The starting design is a nanobody of 122 residues, modelled against a tetratricopeptide repeat protein from Aeromonas caviae, or possibly one domain of it.

Target: MAKAVTWYLKVAEQGGAEMKKMMLPPLLAVLLVSVFFPEPAKAEVTFGDAMQAEQGDAQAQFKLGLMHYNGEGWPQDFKQAFAWFRKAAEQGHATAQHNLGVFYAKGQGVPQDYQQAYALFSVAAANGYADAVTNRDILATRLTPAQLVEAQALATQYFERSWPK

Starting nanobody: QVQLVESGGGVVQAGGSLRLSCAASGSISNILFYAWYRQAPGNVRRLVAAISSRSDSTNYEDSVRGRFTISRDNAENTVSLQMNSLKPEDTAIYYCNVLFIGTADNPGSSSWGQGTQVTVSS

Structure prediction before any mutation:
Amino acid sequence: MAKAVTWYLKVAEQGGAEMKKMMLPPLLAVLLVSVFFPEPAKAEVTFGDAMQAEQGDAQAQFKLGLMHYNGEGWPQDFKQAFAWFRKAAEQGHATAQHNLGVFYAKGQGVPQDYQQAYALFSVAAANGYADAVTNRDILATRLTPAQLVEAQALATQYFERSWPK
Amino acid sequence: QVQLVESGGGVVQAGGSLRLSCAASGSISNILFYAWYRQAPGNVRRLVAAISSRSDSTNYEDSVRGRFTISRDNAENTVSLQMNSLKPEDTAIYYCNVLFIGTADNPGSSSWGQGTQVTVSS
């Protein structure tokens, strides 16, 4: 994914302004797909992690989300992955916030919603997941000015931990 | 709705061995961990050992590490506890436990066997 994106950017830059116009919409789609993969981490949930997740530990809840997302050693289930990532994200877990943004951007386990994705990438960046800035800015190009104002207001709600029910 | 049937308890002299077994039946597909707990008289129930339902990941209480070995047989839906070098302080009721994976709306849950007595005499 990263190599394909790098190659695509090089071709677009070498092709000049007209080639950039022809290639940038596919590049935006590729970038969304490329950066929307959750961080590949060891997803093995230990007994301690399972107990800590039930006690509300955000990192343990994030690991349960990864277990469901990856499908390694456990059946893949995007709805469960979303639900566990949301629990961690509501507690300020930046990588979980980024991964929720990915789910909304791609419509995985939840209907696609670019305003939600923008808001979640914004709060993830503010909480220390800096790579979400690129994703946020890409989504801004897909929103009308009115939608962008709404998405920015939603990002403020997420940052203040006033999560929609 | 899982049923757990324990066996293998008994009386043994210090330094001896026992093997506990637990057969699981019913709704077993969402089991995340198998575990053994024990409860000595006048004490709370405490974890002894746990094993992942799908990997070789294990966890042991410090006092039993190196002496006890938890294992599972997925074809038979059983979990076992091999207890070696038994000491009088290992005397307790041993409980088989399964931990089910939870959802965002419903926390994970446990099911317990009825327990089996292990008595280690001096």

Numbering runs sequentially along each chain, without an antibody scheme. All structures and outcomes here are computed; none comes from an experiment.

The nanobody sits across target helices and their neighbouring loops. Its CDR1 lies against target T46, F47, A50, M67 and W74. CDR2 reaches target E44, F47, G73 and W74, and framework L47 also meets F47. CDR3 spans target E54, M67, H68, W74, Q80, A83 and K87.

Every substitution is in the nanobody. Each mutant is built from, and compared with, the best design so far, called the baseline.

## Mutant 1: T103I

T103 in CDR3 rests against target Q80. With isoleucine there, the nanobody is predicted to bind worse and has no reliable pose. The small, polar threonine may suit a glutamine neighbour better than a purely hydrocarbon side chain does.

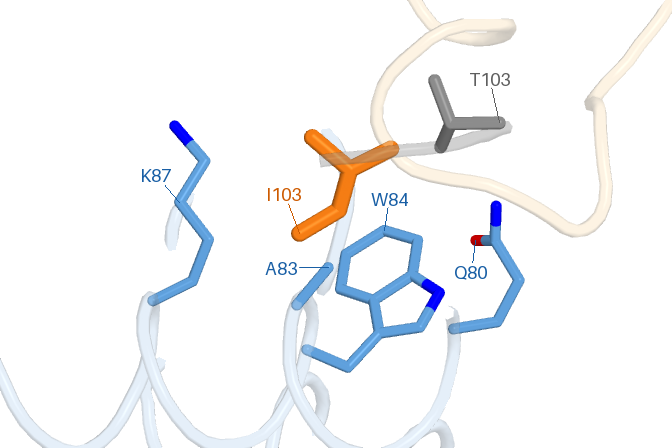
T103I near target Q80, A83, W84 and K87, with the old side chain gray, the new one orange and target residues blue. Each close-up shows one of several predicted models, with close polar atoms joined by dashes; the text counts only contacts that most of the models share.

## Mutant 2: R54L

R54 in CDR2 lies against the target loop at G73 and W74. Predicted affinity falls with leucine, and the binder's placement becomes uncertain. Leucine keeps nonpolar surface but gives up arginine's reach and charge, either of which could matter here.

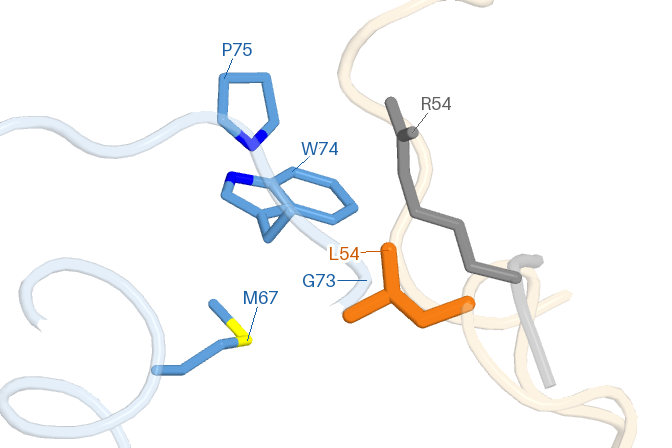
R54L, overlaid on the baseline pose, with target M67, G73, W74 and P75.

## Mutant 3: A50L

The binder's A50, in CDR2, contacts target F47. The leucine mutant comes out far behind in the prediction, without a dependable pose. Probably the ring of F47 sits too close to leave room for a larger side chain.

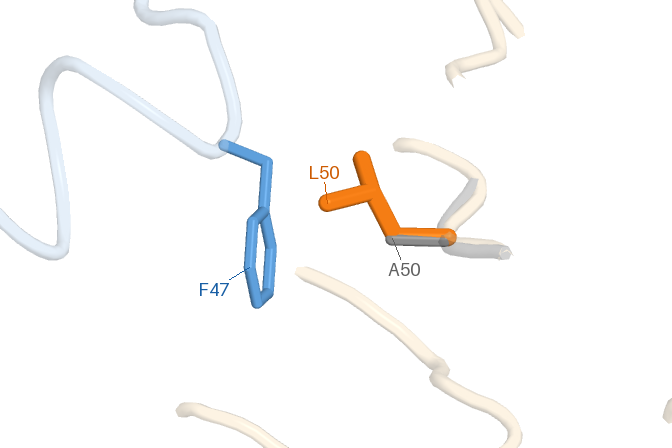
A50L, overlaid on the baseline pose, with target F47.

## Mutant 4: I31L and R54I

I31 in CDR1 only grazes target W74, while R54 leans on G73 and W74. The pair is predicted to bind worse, and no clear pose emerges. This echoes R54L, another aliphatic replacement for the arginine, though I31L may share the cost.

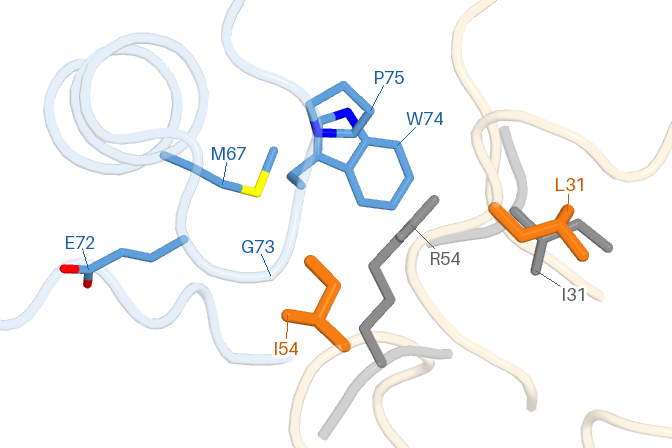
I31L and R54I, overlaid on the baseline pose, near target M67, G73 and W74.

## Mutant 5: F33R and L99E

F33 in CDR1 covers target T46, F47 and A50, and L99 in CDR3 brushes target F47, A50 and M51. Together the substitutions lower predicted affinity and leave the pose unresolved. Burying charges against this largely nonpolar patch is probably costly, but their effects cannot be separated.

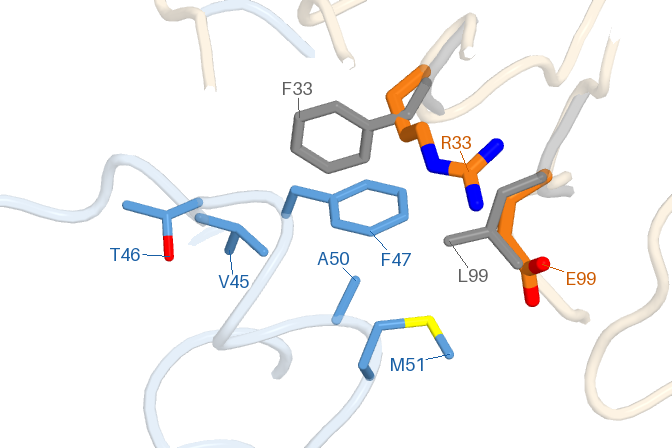
F33R and L99E, overlaid on the baseline pose, near target F47, A50 and M51.

## Mutant 6: I101F

I101 in CDR3 nestles against target M67, H68 and W74. Phenylalanine comes out behind in the prediction, with no trustworthy placement. A broad, rigid ring may fit here less well than a compact, branched side chain.

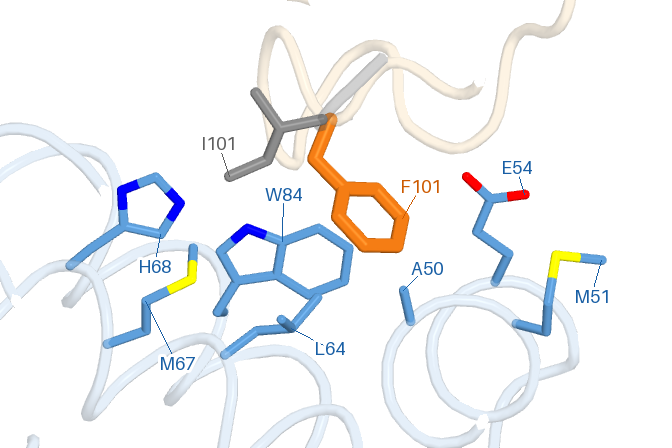
I101F near target L64, M67, H68 and W84.

## Mutant 7: G108L and S110R

In CDR3, G108 hydrogen-bonds to target E54 through its backbone, and S110 has no lasting target contact. This mutant is predicted to bind better and becomes the baseline.

L108 now packs against target E54 and W84, and R110 forms a salt bridge with E54. Elsewhere in CDR3, the backbone of G102 hydrogen-bonds to target Q80 and P107 meets W84 and K87, while T103 loses Q80 and A104 loses A83. Added nonpolar packing, charge pairing and a resettled loop could all contribute, so neither substitution can take the credit alone.

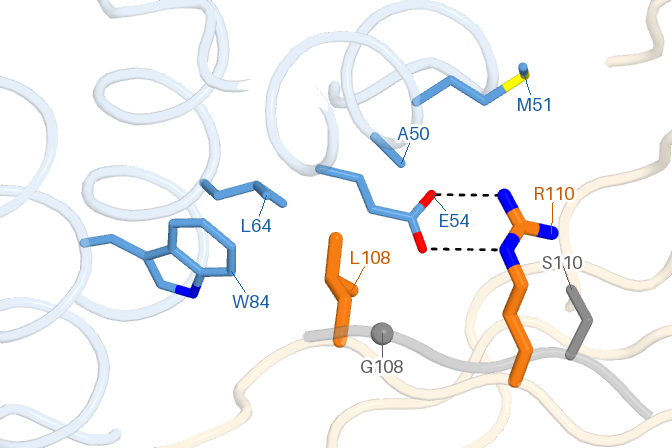
G108L and S110R near target M51, E54, L64 and W84.

## Mutant 8: G102T and R110K

The backbone of G102 bonds to target Q80, and R110 pairs with target E54. Predicted affinity is about level, so the baseline stays. T102 hardly reaches Q80, and K110 lies against target M51 in place of the salt bridge. Keeping a positive charge in this area may be enough, or the substitutions may offset each other.

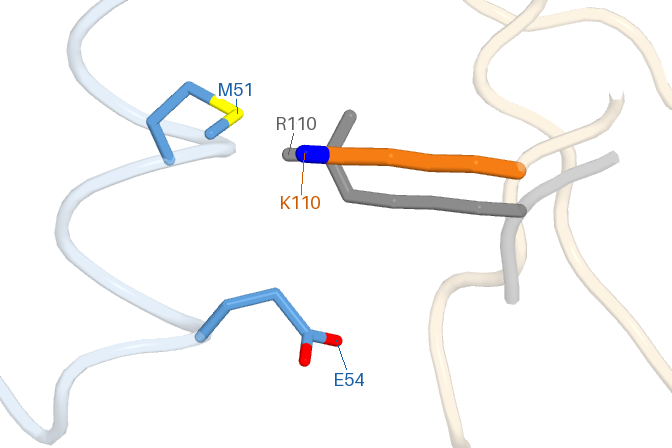
R110K with target M51 and E54.

## Mutant 9: F33D

F33, which sits on target T46, F47 and A50, now changes on its own. Aspartate is predicted to bind worse. The nanobody takes a different pose, where D33 hydrogen-bonds to target Y114 and forms a salt bridge with target R142. A small charged group probably cannot replace the ring at the original patch, and the new polar contacts do not appear to compensate.

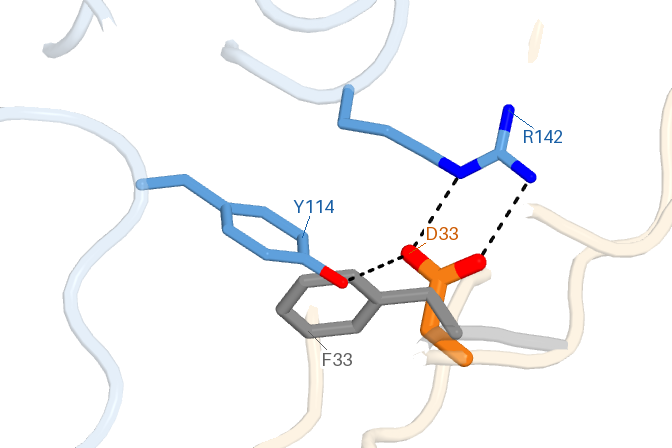
F33D with target Y114 and R142, the old binder overlaid on the new pose.

## Mutant 10: L99F

In this baseline, L99 makes only glancing contact with target A50 and E54. Predicted affinity rises with phenylalanine, and the substitution is carried forward. F99 packs against target F47, A50, M51 and E54, while binder F33 gains V45 and R110 adds packing against E54. The ring probably fills space that leucine leaves open.

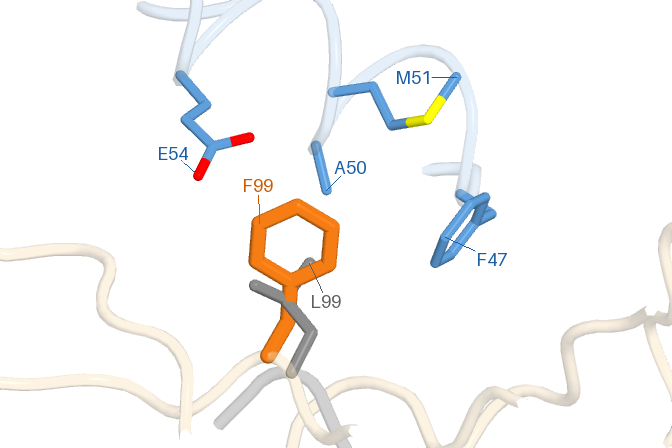
L99F with target F47, A50, M51 and E54.

## Mutant 11: S109R

S109 in CDR3 makes no persistent contact with the target. The arginine mutant comes out ahead in the prediction and is the new baseline. R109 makes no persistent contact either, so the contacts do not explain the gain.

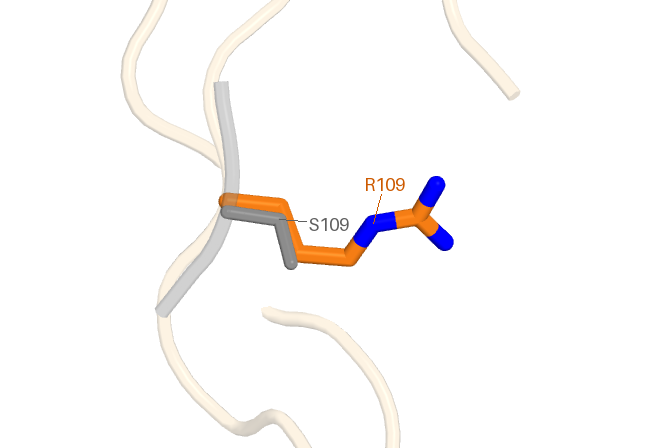
S109R, with no target residue close enough to be drawn.

## Mutant 12: F33H

F33 now spans target V45, T46, F47 and A50. With histidine, predicted affinity falls sharply and the pose is uncertain. Histidine is aromatic but smaller and more polar, which suggests that this patch needs a hydrophobic ring.

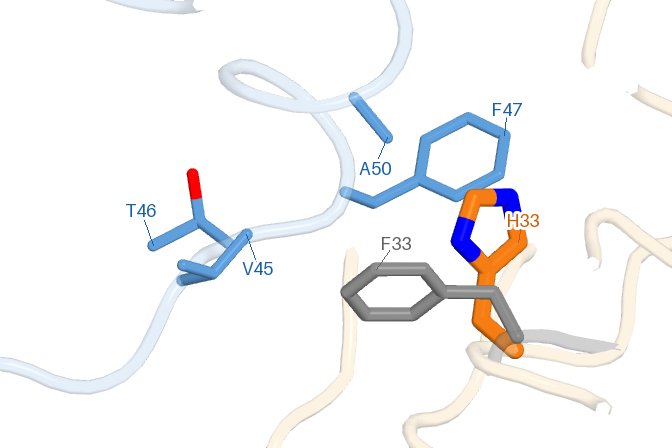
F33H, overlaid on the baseline pose, with target V45, T46, F47 and A50.

## Mutant 13: L32P

L32 in CDR1 presses against target M67 and W74. Proline is predicted to bind far worse and yields no reliable pose. It shortens the hydrophobic side chain and constrains the backbone, which may also disturb the neighbouring F33.

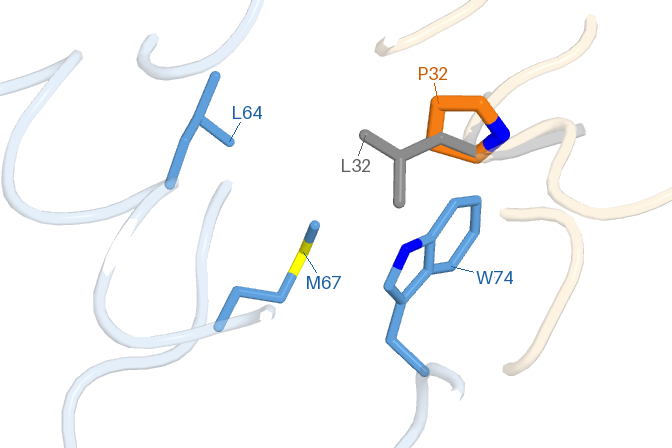
L32P with target L64, M67 and W74.

## Mutant 14: F33Y

Tyrosine adds just a hydroxyl to the ring that covers target V45, T46, F47 and A50. The mutant comes out behind in the prediction. Y33 hydrogen-bonds to the backbone of target V45 and F47 and still packs on T46 and F47, but no longer on V45 or A50. Binder L108 gains contact with E54. The hydrogen bonds may not repay the lost packing and the cost of removing water from the hydroxyl, consistent with the other polar replacements here.

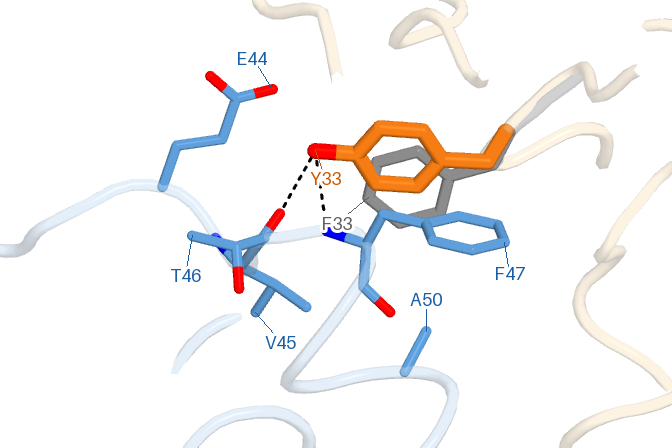
F33Y with target V45, T46, F47 and A50.

## Mutant 15: I101W

I101 now touches target H68, W74 and Q80. With tryptophan, the nanobody is predicted to bind worse. Yet W101 reaches more of the target: L64, M67, H68, W74 and W84. As with I101F, a bulky ring may strain the fit, so wider contact need not mean higher predicted affinity.

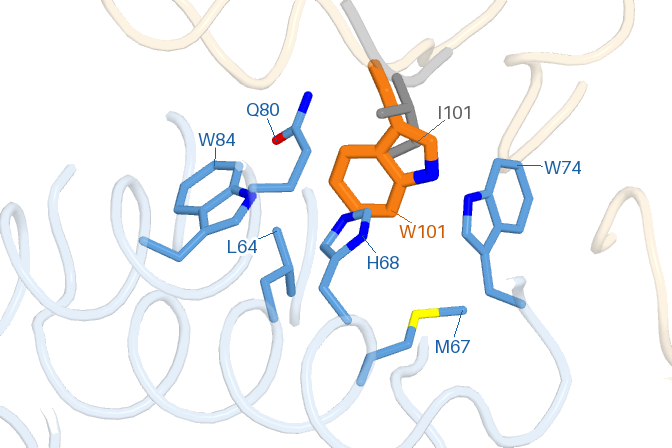
I101W with target L64, M67, H68, W74, Q80 and W84.

## Mutant 16: S52T and R54S

In CDR2 of this baseline, S52 hydrogen-bonds to target E44. R54 forms a salt bridge with E44, bonds to the backbone of V45 and rests on W74. The double mutant falls far behind in the prediction.

T52 scarcely meets E44 and S54 just skims G73, although binder Y37 gains contact with target F47. Losing the polar network around E44 is the likely cause. This agrees with the earlier R54 mutants, but S52T may contribute too.

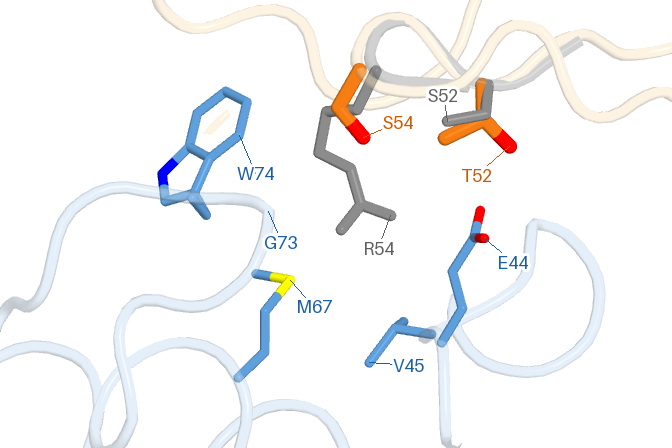
S52T and R54S near target E44, V45, G73 and W74.

## Mutant 17: L108F and R110V

L108 sits against target A50 and W84, while R110 packs and pairs with target E54. Predicted affinity drops steeply.

F108 spreads over target A50, A53, E54, L64 and W84, and binder A104 gains Q80, A83 and W84. However, V110 has no stable contact, and binder F33, A35 and F99 lose target A50, F47 and E54 respectively. The missing charge, displacement by the larger ring, or both could be responsible.

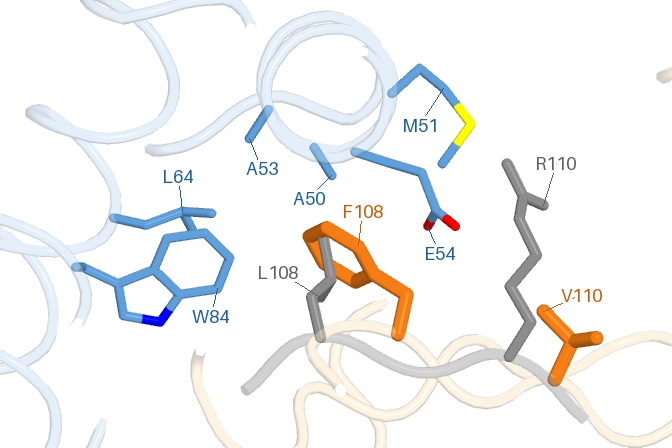
L108F and R110V near target A50, E54, L64 and W84.

## Mutant 18: R110Q

Here R110, the salt-bridge partner of target E54, changes alone. Glutamine is predicted to bind worse. Q110 still packs against E54 and hydrogen-bonds to it, so the likely loss is the positive charge. That reading also fits the lysine and valine mutants.

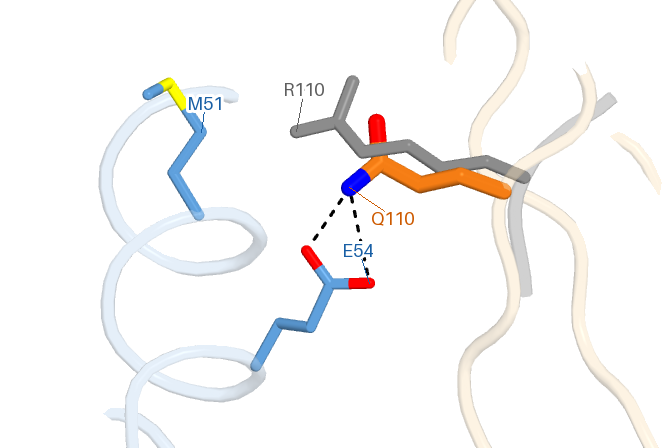
R110Q with target M51 and E54.

## What the target wants

The best design overall is mutant 11, carrying L99F, G108L, S109R and S110R. It is predicted to bind far better than the start, and its interface is modelled with moderate confidence.

Final nanobody: QVQLVESGGGVVQAGGSLRLSCAASGSISNILFYAWYRQAPGNVRRLVAAISSRSDSTNYEDSVRGRFTISRDNAENTVSLQMNSLKPEDTAIYYCNVFFIGTADNPLRRSWGQGTQVTVSS

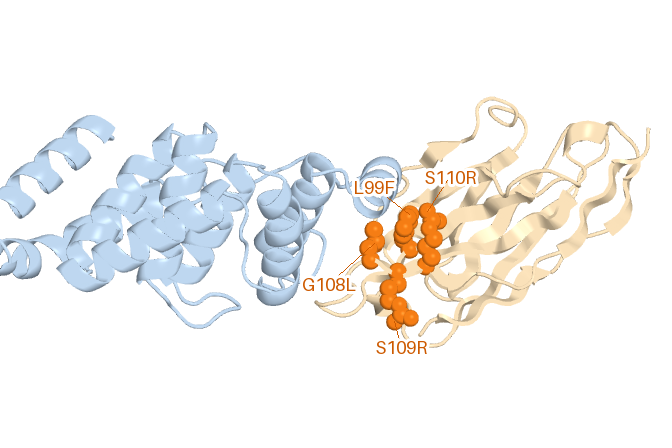
The whole final complex, with the target pale blue, the binder pale orange and side chains that differ from the start as orange spheres.

The predictions favor a hydrophobic centre around target F47, A50 and M51, covered by phenylalanines at binder positions 33 and 99, with a small alanine at binder position 50. Aliphatic side chains suit the adjoining surface: L32 against target M67 and W74, I101 against H68 and W74, and L108, alongside P107, against W84.

At the edges, they favor positive charge facing the target's glutamates. R54 pairs with E44, supported by binder S52 and S55, and R110 pairs with E54, where lysine may also serve. Arginine is preferred to serine at 109, for reasons the contacts leave open.

The predictions argue against polar or charged residues at binder position 33, proline at 32, added bulk at 50, aromatic rings at 101, isoleucine at 103 and neutral replacements at 54 or 110. Larger side chains seem to help only where there is room to fill.